The target is the DUF1566 domain-containing protein from Dulem virus 29.

Target sequence: MKLTWIENKGVLIEIDGEIPHKFIVFKRDIEEKKDWWDGKKACEDIFCRMTTSQELSIIYENKEEINKLMTENGGEPLKEDFYWSSSEYSYNSAWSQSFSNGSIYRSYGKSDGNYVRPVLAF

Starting binder sequence: NIEFEKFSEMSEEDRRIALRMLIERLYRDIERFKKETDEDIREILIDDISEYMEAIMRLLKAMQ

Co-folded model of the target and the binder:
Amino acid sequence: MKLTWIENKGVLIEIDGEIPHKFIVFKRDIEEKKDWWDGKKACEDIFCRMTTSQELSIIYENKEEINKLMTENGGEPLKEDFYWSSSEYSYNSAWSQSFSNGSIYRSYGKSDGNYVRPVLAF
Amino acid sequence: NIEFEKFSEMSEEDRRIALRMLIERLYRDIERFKKETDEDIREILIDDISEYMEAIMRLLKAMQ
């Protein structure tokens, strides 16, 4: 796995494997905690999307290096709190993950507020 | 899910599915490159296109 700072965008993650997988962790969170629908829309408004739950887990596993690159290059480090994913559990709940300890919450209520880190998909 | 499997471990049917998927993703990247105006993103797309071409070549060898 390779992590690279992309000027004015964020951290490019390149996953090792037979099939290419890469995405950019955007340089900052969506401003303030958002409910799931507002968070999804806010990402779309800047031509990004929410992470999948799998992508969110990858970001968590690499949090220390990602945050180092963010801090060194004027980006916003990921917070020690819950982040939304686009992965739905039901019509009114979705997956989220704590970035303080990595705990995954599959049935987090969509009307509750969580942080959102946009990604640029490839 | 074939997206994360090694080509050598796939069935013949799964390799054919993977080949079509790689070709479709290569085409998608080429079309995105033609429309993209951000130079950093364009460079990433060039690298991604090259990697898809290399993956296609490796998969074709595995289908021999």
């Amino acid at each position: 796995m390779k992590l690279t700072w992309i000027e004015n965008k964020g951290v490019l993650i390149e996953i090792d494997g037979e099939i290419p997988h890469k995405f950019i962790v955007f340089k900052r969170d969506i401003e303030e905690k958002k409910d799931w629908w507002d968070g999804k829309k806010a990402c779309e408004d800047i031509f990004c999307r929410m992470t999948t739950s799998q992508e969110l887990s990858i970001i968590y596993e690499n949090k220390e290096e990602i945050n180092k690159l963010m801090t060194e290059n004027g980006g916003e480090p990921l917070k020690e709190d819950f982040y939304w994913s686009s992965s739905e559990y039901s019509y009114n709940s979705a997956w989220s993950q704590s970035f303080s300890n990595g705990s995954i919450y599959r049935s987090y209520g969509k009307s509750d507020g969580n942080y959102v880190r946009p990604v640029l998909a490839f | 899910n074939i997206e994360f499997e090694k080509f050598s471990e796939m069935s013949e049917e799964d390799r054919r599915i993977a080949l079509r998927m790689l070709i479709e993703r290569l085409y998608r990247d080429i079309e995105r490159f033609k429309k993209e105006t951000d130079e950093d993103i364009r460079e990433i797309l060039i690298d991604d296109i090259s990697e898809y071409m290399e993956a296609i070549m490796r998969l074709l060898k595995a289908m021999q």

All structures and effects on binding described here were computed, and none was measured in an experiment.

Round 1 made the mutation I41V in the binder's second helix, and the predicted effect was negative. Valine still lay against the target's K9 and F122, as isoleucine had. Being a carbon shorter, it may have filled that space less well. The starting design remained the template, the best design so far and the basis for the next round.

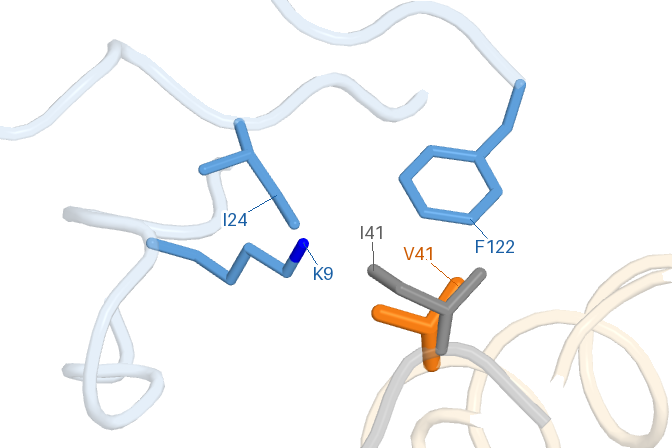
I41V beside target K9, I24 and F122, with the old side chain gray, the new one orange and target residues blue. Each close-up shows one of several predicted models, with close polar atoms joined by dashes; the text follows the consensus of the predictions, so the two can differ.

Round 2 combined F7L with R58K and came out behind in the prediction, so neither was kept. Binder F7, in the N-terminal loop, had rested on target E18 and I19 and made a backbone hydrogen bond to E18. R58, in helix 2, had held E18 by a salt bridge and a hydrogen bond to its backbone. The variant could not be placed reliably on the target, and the effects of the two mutations could not be separated.

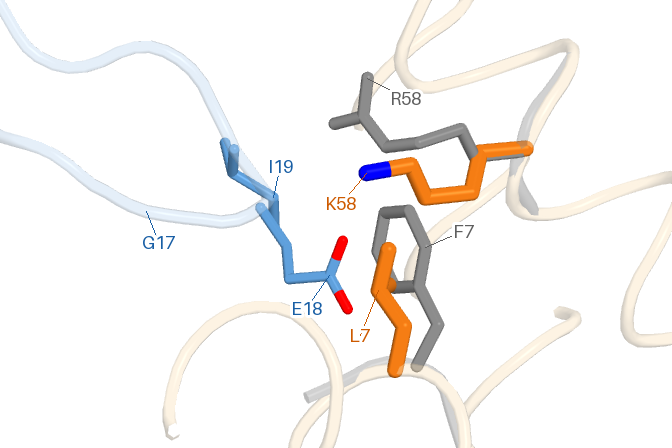
F7L and R58K, laid onto the earlier design's pose, near target G17, E18 and I19.

In round 3, D29N and R58K together were predicted to be helpful. D29, in helix 1, had had no consistent partner, whereas N29 hydrogen-bonded to the backbone of target F122. An amide can donate a hydrogen bond that a charged aspartate cannot, which may have contributed. K58 gave up the bond to the backbone of target E18 but kept the salt bridge and lay against that residue. Binder Y52 also gained a hydrogen bond to the backbone of target P20. This variant became the template, and its tolerance of K58 cast suspicion on F7L in round 2.

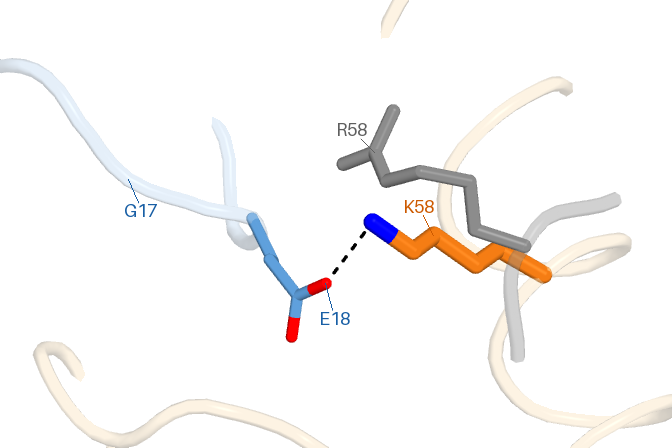
R58K near target G17 and E18.

Round 4 tried R25Q in helix 1, which was predicted to bind far worse and was dropped. The arginine had only grazed target I19 and P20, and glutamine formed a new hydrogen bond to the backbone of target F122. Meanwhile, binder E3 lost its hydrogen bond to target H21, and binder F4 came away from target H21 and Q54. The local gain seemed to be outweighed by a loosened N-terminal loop.

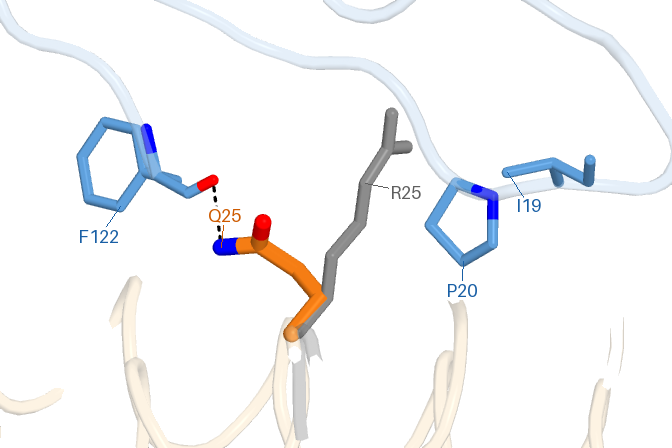
R25Q with target I19, P20 and F122.

A62L, in round 5, was predicted to be harmless but no improvement. Neither side chain at this position, near the end of helix 2, made lasting contact with the target, so the extra hydrophobic bulk apparently had nothing to cover. The template kept alanine.

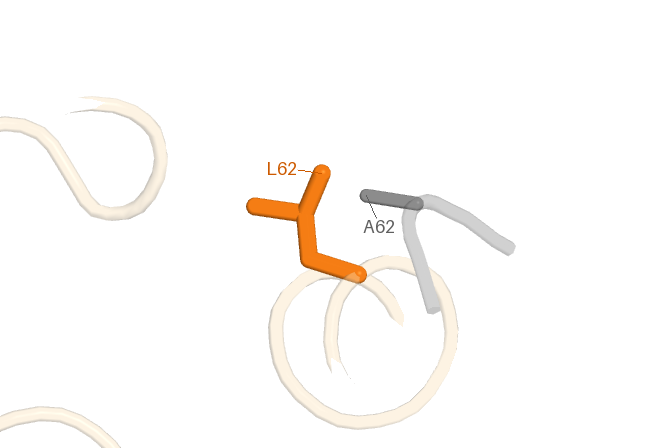
A62L, with no target residue close enough to be drawn.

Round 6 introduced L45A, and the predicted effect was strongly negative. The leucine in helix 2 had pressed against target F122, which alanine could hardly reach. Binder N29 moved against F122 and binder R32 against target L120, but in this template those contacts did not seem to replace the lost hydrophobic cover. L45 stayed.

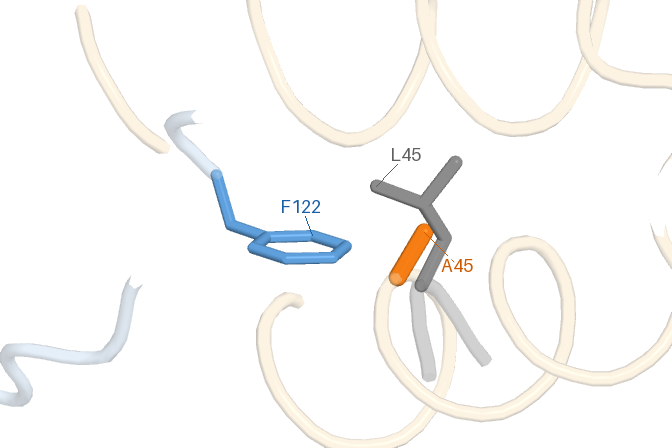
L45A next to target F122.

Round 7 brought E5G, N29V and A55N, a set expected to hurt badly, and it was discarded. Binder E5 had only brushed target E18, and binder A55 had brushed E18 and P20. Valine could not reproduce a side-chain hydrogen bond from N29 to the backbone of target F122, glycine may have loosened the loop, and asparagine suits a helix less well than alanine. With no trustworthy model of the complex, these remained possibilities.

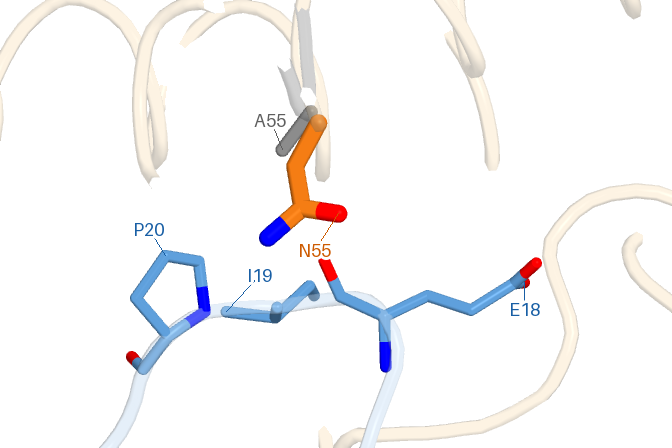
A55N, laid onto the earlier design's pose, near target E18, I19 and P20.

With L22F, round 8 came out far behind in the prediction. The leucine in helix 1 had sat against target I19, and the phenylalanine variant found no dependable binding position. A larger, rigid ring may have crowded either that contact or the binder's own core. The template was unchanged.

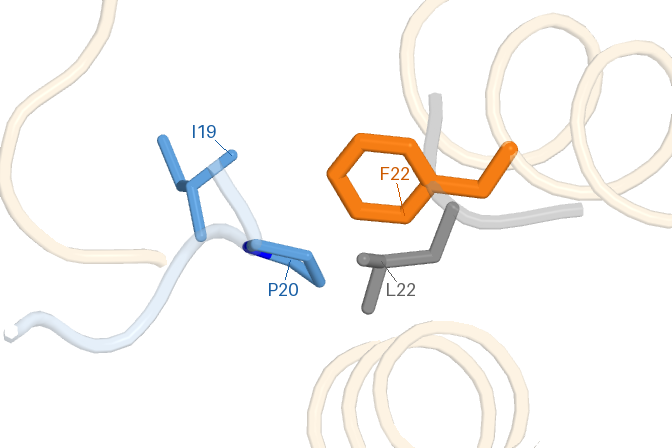
L22F beside target I19 and P20.

Round 9 made D48A in helix 2, which was predicted to bind better and became the template. The aspartate had lain against target K22 and formed a salt bridge with it, while alanine only skimmed K22 and F122. Binder N29 now rested on target F122, and binder R28 lost its hydrogen bond to that residue's backbone. Burying a carboxylate near an aromatic ring may have cost more than the salt bridge returned, especially with binder E51 also available to pair with K22.

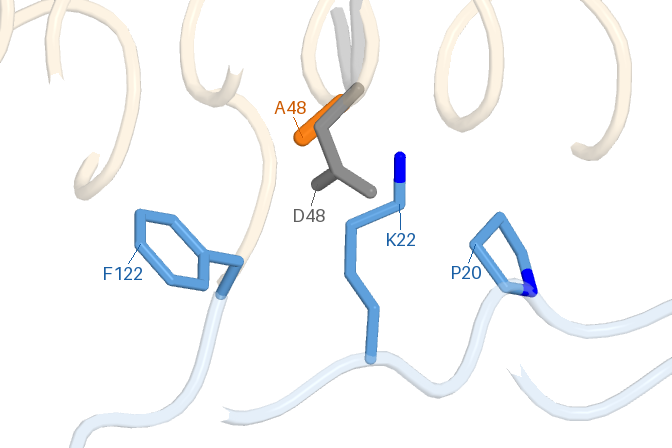
D48A among target P20, K22 and F122.

The mutations of round 10, F7I, N29L and A48Q, were together predicted to be very harmful and were not kept. They removed the aromatic ring that had lain on target E18 and I19, took away the amide at target F122, and put a longer polar group near target K22. The complex could not be modelled with confidence, so no single cause emerged. As in round 2, however, a variant without F7 had lacked a reliable pose.

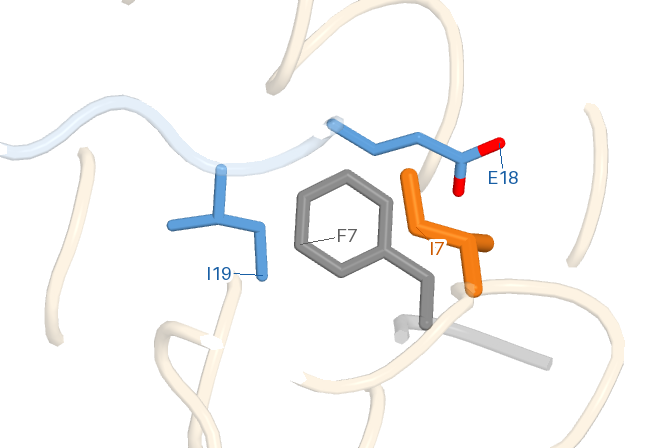
F7I near target E18 and I19.

Round 11 combined R32M, L45A and K58R, and the predicted effect was about neutral, leaving the template in place. M32, in helix 1, kept arginine's packing on target L120 and F122 but lost its hydrogen bond to the backbone of A121. A45 again scarcely reached F122, and R58 regained the hydrogen bond to the backbone of target E18. Elsewhere, binder I2, F4 and R28 picked up contacts with target Q54, I19 and A121, respectively, while binder E3 left H21 and A55 left P20. The predicted penalty of L45A in round 6 thus appeared to depend on context, although what offset it here was unclear.

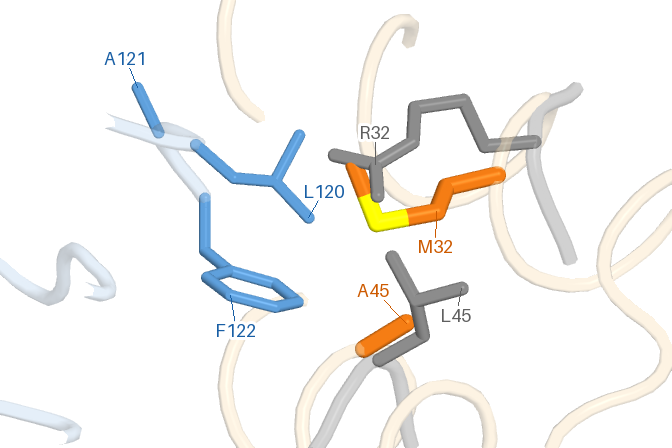
R32M and L45A with target L120, A121 and F122.

In round 12, N1S, E5M and R32K came out ahead in the prediction, and all were carried into the template. S1 lost asparagine's hydrogen bond to target Q54 and stayed only marginally in contact. M5, like the glutamate before it, had no regular partner on the target. K32 kept the hydrogen bond to the backbone of target A121 but no longer lay on L120 and F122. These contacts did not explain the gain, and no one mutation could be credited.

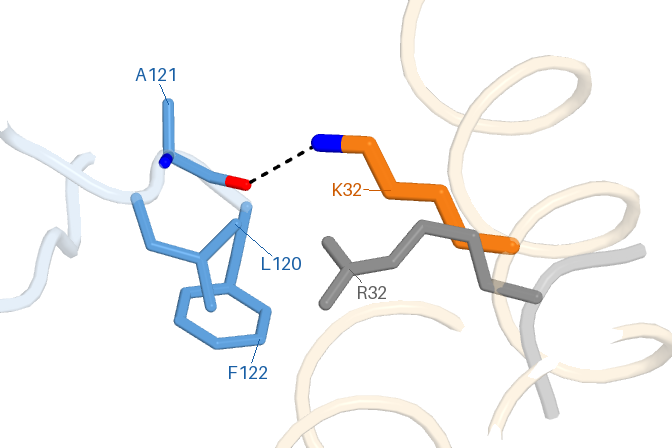
R32K with target L120, A121 and F122.

R25F, in round 13, was expected to hurt and was set aside. Phenylalanine did not maintain even arginine's light contact with target I19 and P20, and binder E3 lost both its hydrogen bond and its packing with target H21. A polar and an aromatic replacement had now each disturbed the same distant contact, suggesting that R25 helped indirectly to position the N-terminal loop.

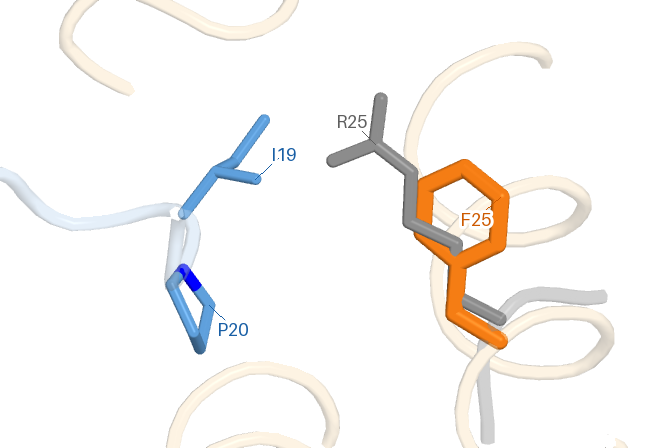
R25F near target I19 and P20.

Round 14 paired K32R with A55L, and the variant was predicted to bind worse. R32 lay on target L120, but it lacked lysine's hydrogen bond to A121 and brought its positive charge close to target K9. L55, in helix 2, extended alanine's contact with target P20 to I19, while binder L22 lost I19 and Y52 lost its packing on P20. An unfavorable approach between binder E51 and target E14 also disappeared. Charge repulsion at position 32 or crowding at position 55 could have been responsible, and neither mutation was kept.

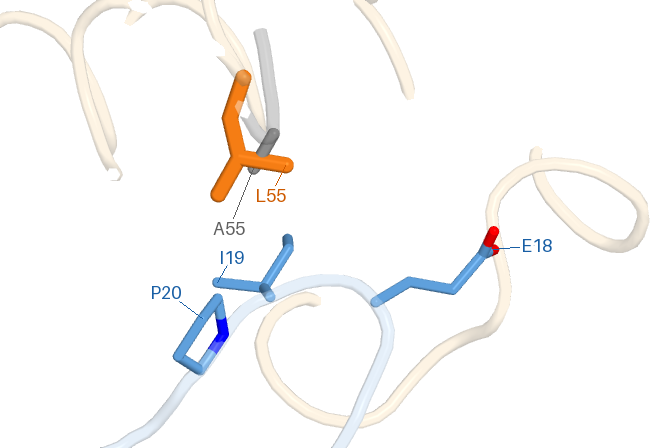
A55L beside target E18, I19 and P20.

For round 15, S8H with I44K, the predicted effect was strongly negative, and the template stood. Binder S8, in the loop, had not been engaging the target, but I44 in helix 2 had nestled against target I6, L12 and F122. No convincing pose was found for the variant. A charge pushed into that hydrophobic patch was the likelier cause, though I44K was not tested alone.

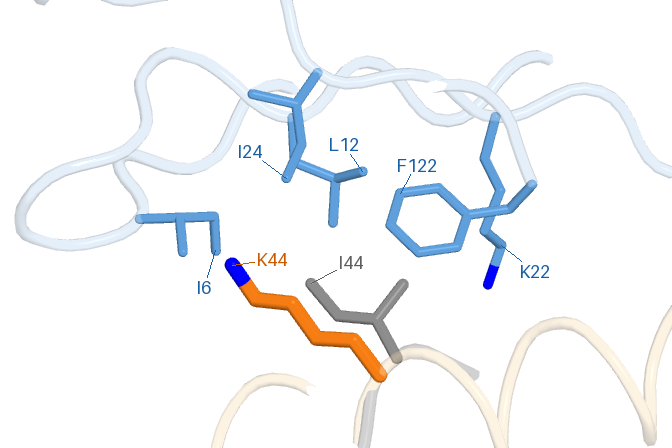
I44K, laid onto the earlier design's pose, with target I6, L12, K22, I24 and F122.

Round 16 tested A48L, which came out roughly level in the prediction and was not adopted. Leucine made the fuller contact with target K22 and F122 that alanine had lacked, and binder R28 and K32 gained hydrogen bonds to the F122 backbone. In exchange, binder I41 and Y52 lost their packing on F122, and Y52 lost its hydrogen bond there. The larger side chain seemed to redistribute contacts with no net benefit.

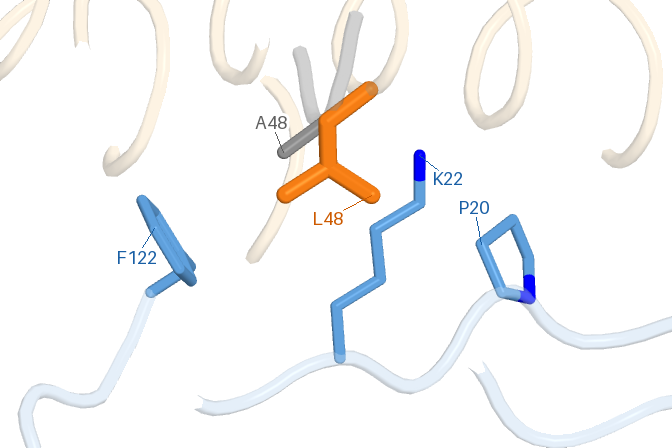
A48L among target P20, K22 and F122.

In round 17, E3D and K6R were predicted to be harmless, with no gain to justify replacing the template. The shorter D3 still rested on target H21 but lost the hydrogen bond, and R6 only grazed target E18, on which lysine had lain. Both loop positions kept their charge, and the finer details of these contacts appeared to matter little.

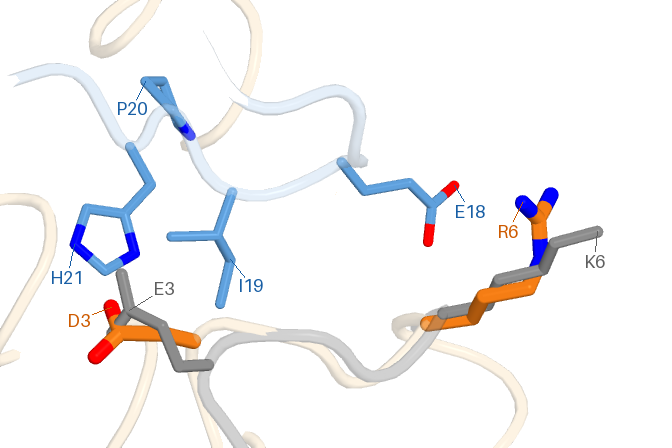
E3D and K6R near target E18, I19, P20 and H21.

The best design overall was the template from round 12, carrying N1S, E5M, D29N, R32K, D48A and R58K. It was predicted to bind far better than the starting design, with a confidently modelled interface.

Final binder sequence: SIEFMKFSEMSEEDRRIALRMLIERLYRNIEKFKKETDEDIREILIDAISEYMEAIMKLLKAMQ

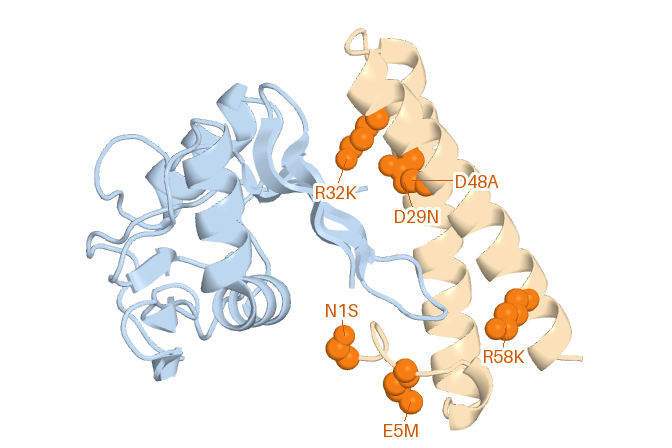
The whole final complex, with the target pale blue, the binder pale orange and the side chains that differ from the start as orange spheres.

The predictions favored hydrophobic cover for the target's I6, L12 and F122, supplied by binder I41, I44 and L45. Shortening I41 was unfavorable, as was shortening L45 alone, and a charge at position 44 looked risky. Around the target's terminal backbone, they favored designs with the hydrogen-bond donors N29, K32 and Y52. At binder position 48, alanine or leucine was preferable to aspartate, despite the lost salt bridge.

Along the target's E18 to K22 stretch, the favored designs placed an aromatic F7 and the aliphatic M21 and L22 on I19, Y52 and a small A55 on P20, and F4 on H21. A positive residue at binder position 58 paired with target E18, and binder E51 paired with target K22. The predictions argued against replacing R25 or putting a ring at position 22 and, less certainly, against removing F7 or enlarging A55. A new contact was of little predicted value when it came at the expense of existing ones.